Reading edits to an antibody Fv against a carrier domain

The target is the carrier domain of beauvericin nonribosomal cyclodepsipeptide synthetase from Beauveria bassiana: TLETGPEARLKEVWLQSFNLEPASPKCGASFFELGGDSITAIKMVNMARAAGLELKVSDIFQNPTLARLQAVMSGDS

The starting Fv, with heavy (H:) and light (L:) chains each numbered sequentially, is: VH: QVQLVQSGAEVKKPGASVKVSCKGSGYTFIYYYIHWVRQAPGQRLEWIGEILPINGNIKYNQKFKGRVTLTVDISASTAYMELSSLRSEDTAVYYCAREDELPGGYLTLNIWGQGTLVTVSS VL: DVVMTQSPLSLPVTPGEPASISCRSSQSLVRSEDNNLLNWYLQKPGQSPQLLIYGASNRASGVPDRFSGSGSGTDFTLKISRVEAEDVGVYYCMQARYTPWTFGQGTKVEIK

Folding the sequences together gives this model.
Amino acid sequence: TLETGPEARLKEVWLQSFNLEPASPKCGASFFELGGDSITAIKMVNMARAAGLELKVSDIFQNPTLARLQAVMSGDS
Amino acid sequence: QVQLVQSGAEVKKPGASVKVSCKGSGYTFIYYYIHWVRQAPGQRLEWIGEILPINGNIKYNQKFKGRVTLTVDISASTAYMELSSLRSEDTAVYYCAREDELPGGYLTLNIWGQGTLVTVSS
Amino acid sequence: DVVMTQSPLSLPVTPGEPASISCRSSQSLVRSEDNNLLNWYLQKPGQSPQLLIYGASNRASGVPDRFSGSGSGTDFTLKISRVEAEDVGVYYCMQARYTPWTFGQGTKVEIK
């Protein structure tokens, strides 16, 4: 829901996209190391939009870890 | 093991340029940001910028605007920092460091090169 | 740029005694869910910086439990419960929330 902050909503998108458990040490791995590609990125953008987030494919490729991408969603550098 | 190895010390005249290399091993070089940080004698550490090798995405500290260029050679797993129009104030140890994201969503500089002393003197 | 201010800048310590280092930021380092993007580094003489504490309070791998970090927002503290000889060097706080990433002035810890 929109009750959770954008970083928490993005984390959910990330976990679903890579089929990860919340405590997995892989949560901090690079998008690319997790096997992400342009198809993965497009799916993530669609899931993010459904969660009320404005996410672009370019955001993912330029910020290819969860913490970097979360910073984009919260307006941080 | 993850390791960053930098090129050797350099002595330069004011107005010259220097290019420092940073070779990564023990991990997939292109997937992680490489940061550059310098430390002038007796001064605090100063962030210069970052580059992501897989796509060449770069951010610079505006303090160095127009003088610093970050590049990579993917085939050699090597990042480069070039600083031009050198002044005596640029005398420092220059470090590369690999970005790690640690549990809880924290960006860190966890793996550092050994540093490269650049001395600028007339 | 976010200004990071450390205190004290010099800290002579008798071996076995505690040490405490303060770090203040000019802007809040809290991002979300109380995550503080504040890291601590130790630079031993002649060496590269090494990560000690991340996220204000989390010890990096291999860091002894005599090191602890605390604080939130703009005020942060690094404590060493009992200083040992190998703890000498310069300690830096660093903020990773805003680019450019910025460091404190350093606190030189030495045995007196």

All structures and binding effects here are model predictions, and experiments might show something different.

1. In the starting design, the first parent, H:Y106 of CDR-H3 only grazes target A67, while L:R31 of CDR-L1 lies against target E7 and forms a salt bridge with it. What do you predict H:Y106M/L:R31N does to target engagement? Engagement is probably weaker, and the parent stays. The variant has no reliable modelled pose. Losing the charge pair is a plausible cause, since asparagine is short and neutral, but this round cannot separate the two edits.

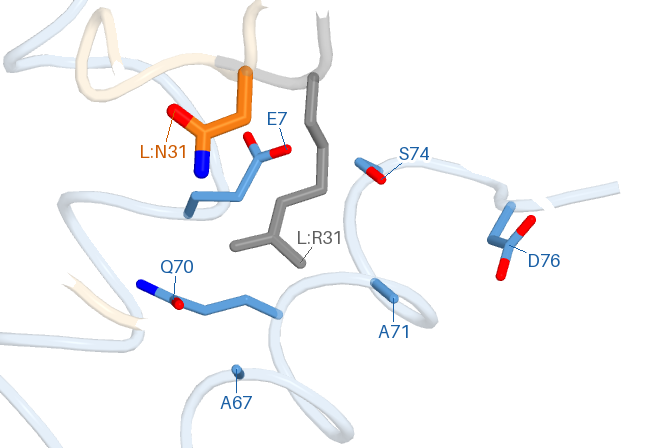
L:R31N is shown near target E7, A67 and Q70, with the old side chain gray, the new one orange and target residues blue. Each close-up shows one of several predicted models, with close polar atoms joined by dashes; the text follows the consensus of the predictions, so the two can differ.

2. H:G105 in CDR-H3 has no side chain and makes only marginal contact with target A67. What impact does H:G105N have on binding strength? Predicted binding strength increases, and the variant becomes the parent. The asparagine rests against L66 and A67 on a target helix, probably filling space that glycine leaves empty. It may also make the loop less floppy.

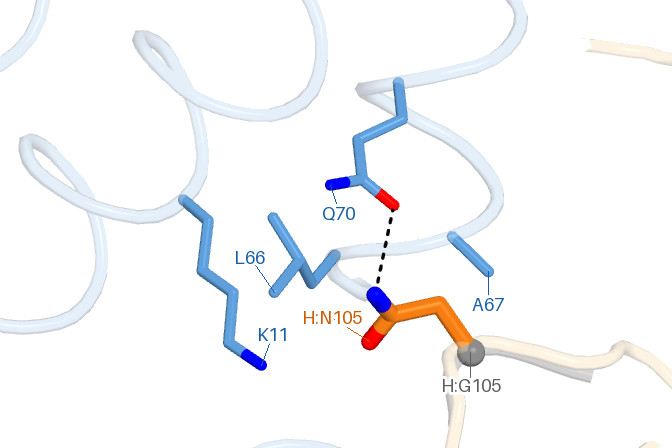
H:G105N is shown with target K11, L66, A67 and Q70.

3. H:Y31 in CDR-H1 lies against target F32 and E33, and its backbone hydrogen-bonds to target S30. Does H:Y31E leave binding unchanged? No, predicted binding goes down sharply, and the edit is dropped. No dependable complex emerges, but the parent suggests a reason: glutamate takes away a ring that covers F32 and puts a negative charge beside the acidic E33.

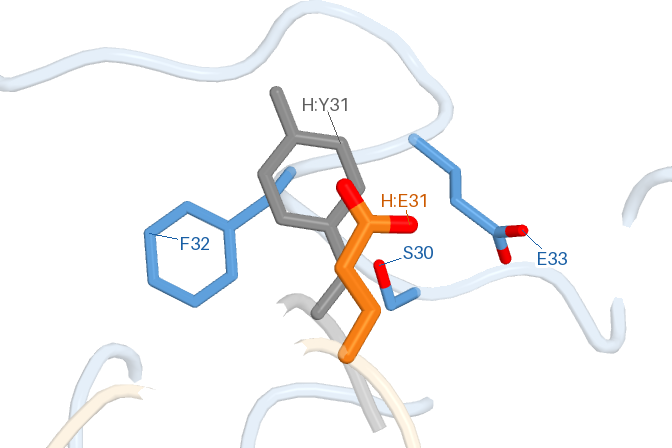
H:Y31E is shown with target S30, F32 and E33.

4. In CDR-H3, H:N105 sits against target L66 and A67, and H:Y106 just brushes A67. Can you tell whether H:N105G/H:Y106L improves or worsens binding? It is predicted to worsen binding greatly, so the parent stays. The model cannot place this variant with confidence. Restoring glycine presumably gives up the gain of round 2. The variant also differs from the starting design only by H:Y106L, which suggests that the tyrosine matters more than its faint contact implies, perhaps by supporting the loop.

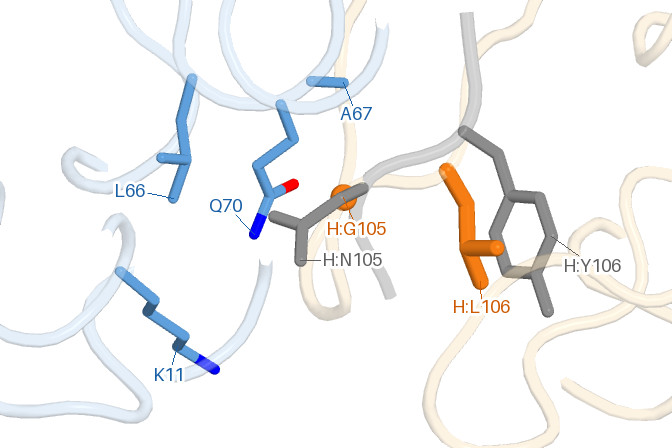
H:N105G/H:Y106L is shown with target K11, L66, A67 and Q70.

5. H:Y33 in CDR-H1 hydrogen-bonds to the backbone of target Q62 and leans on target R68. Does H:Y33H leave the antibody binding better or worse than the parent? Neither; predicted binding is about equal, and the parent is kept. Histidine still lies against R68 and now hydrogen-bonds to it instead of Q62. Elsewhere, H:N57 loses its packing with target Q62, as does L:R31 with target E7. The new bond may offset those losses.

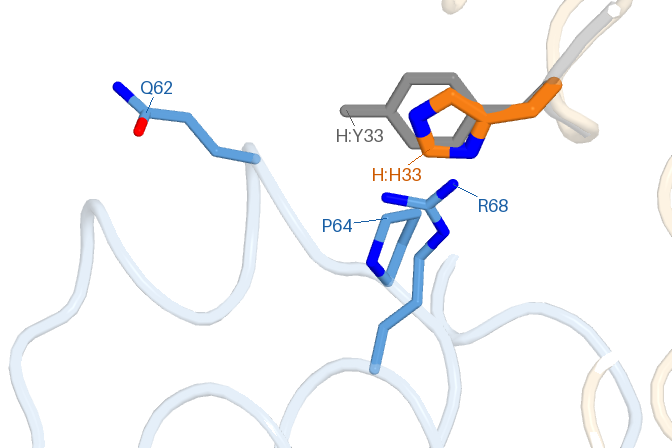
H:Y33H is shown with target Q62, P64 and R68.

6. H:N57 in CDR-H2 rests on target Q62, while H:E99 in CDR-H3 lies against target R68 and forms a salt bridge with it. If H:N57S/H:E99V is introduced, is binding predicted to drop? Yes, it is predicted to drop steeply, and neither edit is kept. Serine hardly reaches Q62, and valine hardly reaches R68. H:H35 gains a hydrogen bond to R68, but target S30 loses its bond to the H:Y31 backbone and its packing with H:Y32. Removing the arginine's charged partner is a likely contributor, though neither edit is tested alone.

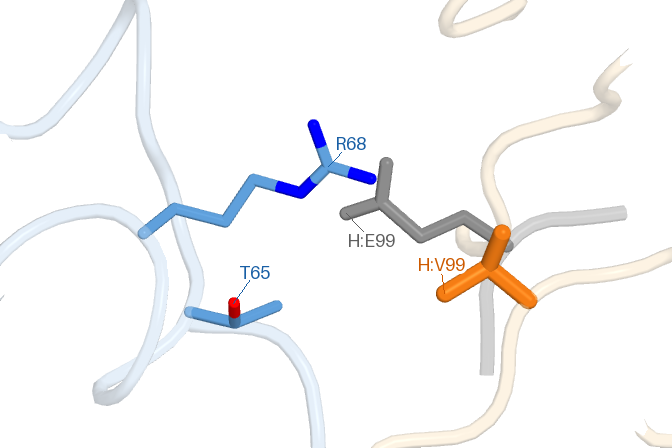
H:E99V is shown with target T65 and R68.

7. L:R31 in CDR-L1 lies along target E7, a helix residue, and pairs with its charge. What consequence do you expect L:R31G to have for target engagement? Engagement is probably much weaker, and the parent stays. There is no trustworthy pose to inspect, but this single edit isolates the position. Glycine offers neither charge nor packing surface, and it may also loosen the loop.

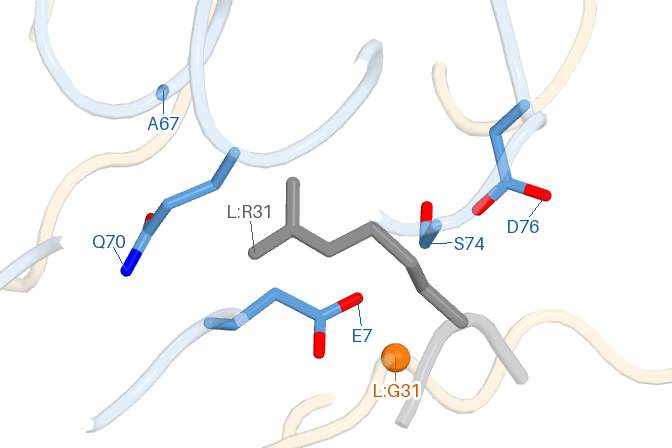
L:R31G is shown with target E7, A67, Q70, S74 and D76.

8. The parent still has L:R31 in its salt bridge with target E7. How does L:R31E affect binding strength? Computed binding strength decreases greatly, and the edit is set aside. The bound arrangement is uncertain, though a glutamate here would be expected to repel E7. Since glycine also fares badly, as does the variant carrying asparagine, the simplest shared explanation is the loss of arginine's reach and positive charge.

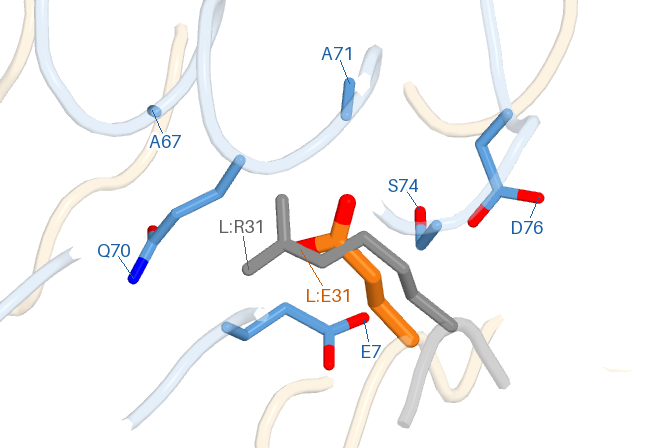
L:R31E is shown with target E7, A67, Q70, A71, S74 and D76.

9. H:I30 in CDR-H1 has no lasting contact with the target, and L:Y98 in CDR-L3 only skims target D76. Does H:I30E/L:Y98H leave binding unchanged? No, predicted binding goes up, and both edits enter the parent. L:H98 sits against D76 in the target's terminal loop and hydrogen-bonds to it. Nearby, L:R97 and L:T99 gain hydrogen bonds to the backbone of target S74 and S77, respectively. H:E30 makes no lasting contact either, so the smaller polar ring in CDR-L3 is the more visible explanation, but the paired edits leave the credit unsettled.

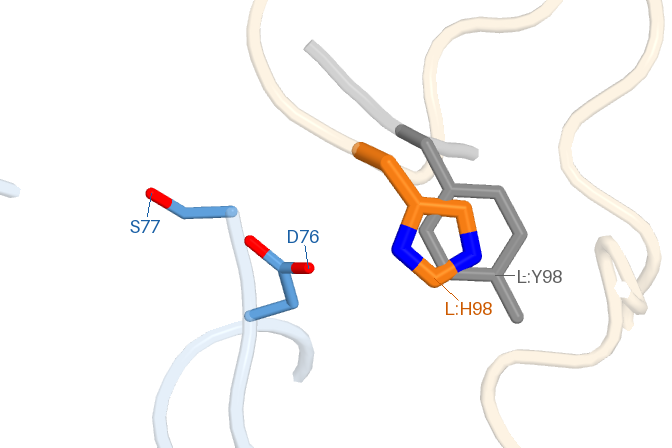
L:Y98H is shown with target D76 and S77.

10. H:T28 in CDR-H1 scarcely meets target E33, while H:N105 in CDR-H3 covers target L66 and A67. Would you say H:T28D/H:N105P improves or worsens binding? It worsens predicted binding by a wide margin, and the parent stays. The model settles on no convincing pose. Proline restricts the backbone and could distort CDR-H3, while aspartate brings a negative charge near E33. Either or both could be responsible.

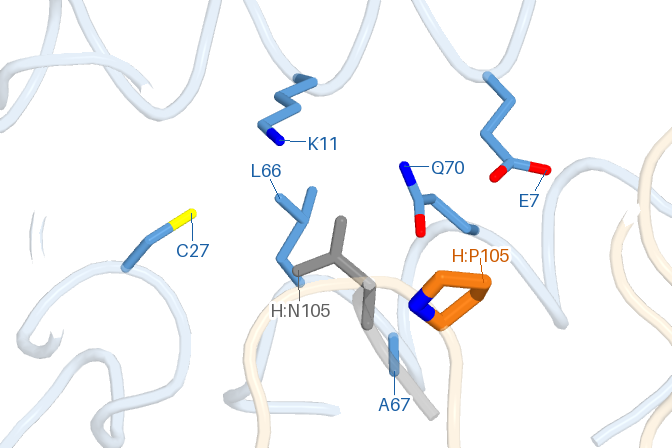
H:N105P is shown laid onto the parent's pose, near target K11, L66, A67 and Q70.

11. H:L52 in CDR-H2 rests on P64 in a target loop, and H:T28 remains at the fringe of target E33. Does H:T28A/H:L52H leave binding better or worse than the parent's? Far worse, the model predicts, so neither edit is carried forward. The new contacts cannot be read reliably. Leucine suits the nonpolar proline ring, and a flat, polar histidine may fit it poorly, although a cost from H:T28A cannot be excluded.

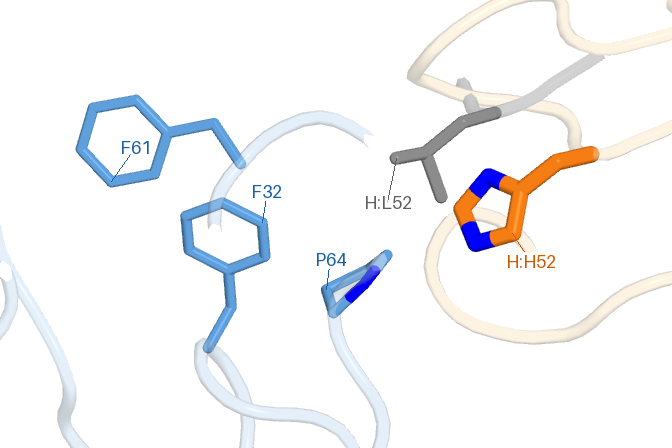
H:L52H is shown with target F32, F61 and P64.

12. H:Y33 in CDR-H1 spans the backbone of target Q62 and the neighbouring surface of target R68. Suppose H:Y33P is introduced: is binding predicted to drop? Yes, it is predicted to drop a long way, and tyrosine stays. No well-defined complex results. Histidine is tolerated here in round 5, so the position seems to need an aromatic side chain, perhaps one that can hydrogen-bond. Proline supplies neither feature and may also bend the backbone.

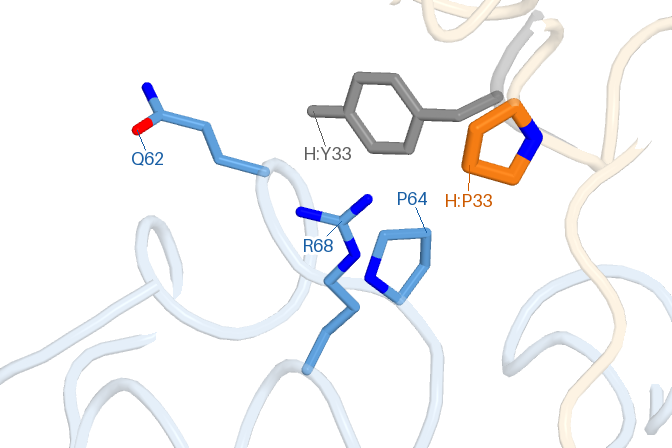
H:Y33P is shown with target Q62, P64 and R68.

13. H:Y31 in CDR-H1 covers target F32 and E33 and bonds through its backbone to target S30. What do you predict for target engagement with H:Y31F? There is probably little change, and the parent is retained. Phenylalanine keeps the same packing and backbone bond. Together with round 3, this suggests that the ring does the useful work and the hydroxyl is dispensable.

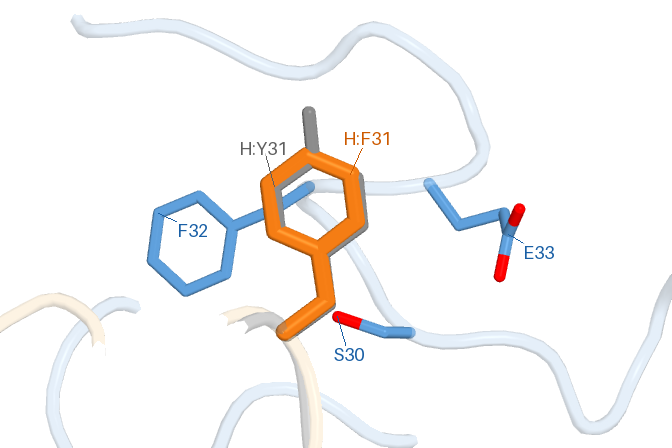
H:Y31F is shown with target S30, F32 and E33.

14. H:E101 in CDR-H3 nestles against target G28 and A67, hydrogen-bonding to target T65 and the A67 backbone. H:Y31 contacts target S30, F32 and E33 as before. What is the impact of H:Y31M/H:E101T on binding strength? Modelled binding strength decreases sharply, and the parent stays. The variant's placement is too uncertain to interpret. Threonine is probably too short to reproduce the glutamate's bonds, and methionine lacks the aromatic ring, but their separate costs are unknown.

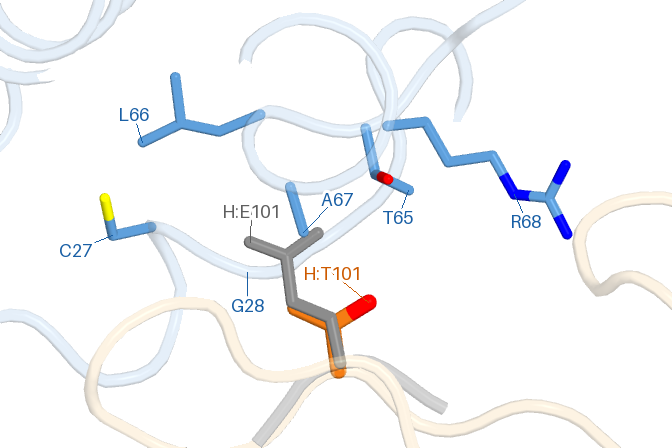
H:E101T is shown with target G28, T65, L66 and A67.

15. H:E50 in CDR-H2 forms a salt bridge with target R68, and L:T99 in CDR-L3 hydrogen-bonds to the backbone of target S77. Can you tell whether H:E50Q/L:T99H improves or worsens binding? It is predicted to improve binding, and both edits are kept. H:Q50 holds R68 with a hydrogen bond, L:H99 bonds to target D76, and H:K59 regains a bond to the S77 backbone seen in the starting design. A neutral partner for R68 may suffice because H:E99 still supplies a charge. Which edit drives the gain remains open.

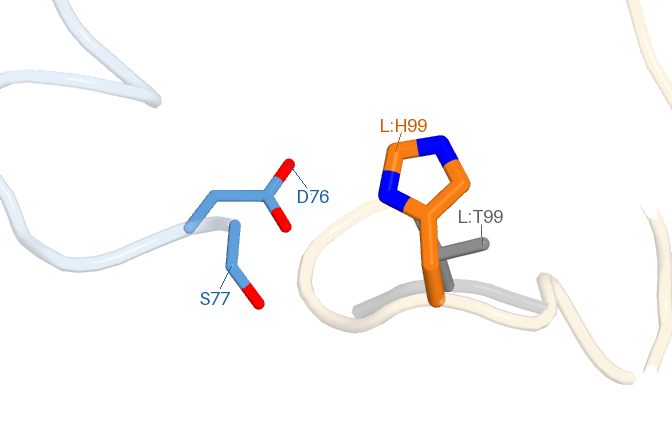
L:T99H is shown with target D76 and S77.

The best design of the series comes from round 15 and carries H:I30E/H:E50Q/H:G105N/L:Y98H/L:T99H. It is predicted to bind far better than the start, and its interface is modelled with confidence. Its sequence is: VH: QVQLVQSGAEVKKPGASVKVSCKGSGYTFEYYYIHWVRQAPGQRLEWIGQILPINGNIKYNQKFKGRVTLTVDISASTAYMELSSLRSEDTAVYYCAREDELPGNYLTLNIWGQGTLVTVSS VL: DVVMTQSPLSLPVTPGEPASISCRSSQSLVRSEDNNLLNWYLQKPGQSPQLLIYGASNRASGVPDRFSGSGSGTDFTLKISRVEAEDVGVYYCMQARHHPWTFGQGTKVEIK

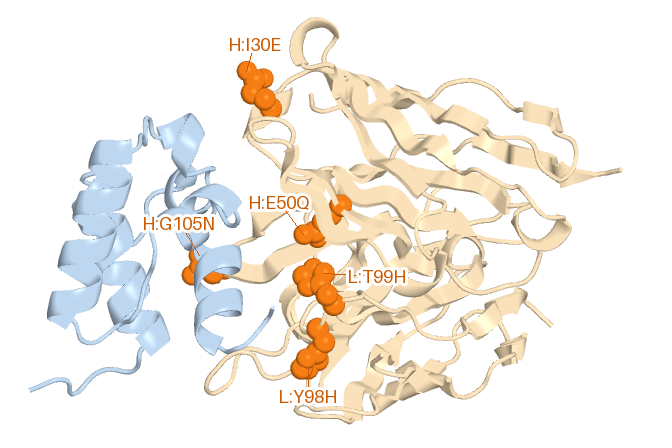
The whole final complex is shown with the target pale blue, the binder pale orange and the side chains that differ from the start as orange spheres.

What does this target want from a binder? Around target R68, the predictions favor an acid at H:99, a hydrogen-bonding partner at H:50 that need not be charged, and tyrosine or histidine at H:33. Beside these, they favor keeping H:E101 to bond with target T65 and the backbone of L66 and A67, and asparagine over glycine at H:105 to cover the helix. Target F32 and P64 appear to suit nonpolar surfaces: an aromatic ring at H:31 and leucine at H:52. The evidence for H:50, H:52, H:99 and H:101 comes from paired edits and is less direct.

On the light chain, the predictions favor arginine at L:31 opposite target E7, and variants with histidines at L:98 and L:99 near target D76, although of those histidines only L:H99 bonds to D76 in the final model. They argue against removing or reversing the charge at L:31, putting an acid at H:31 or putting proline at H:33. More tentatively, they disfavor proline at H:105 and replacing H:Y106, even though that tyrosine hardly meets the target.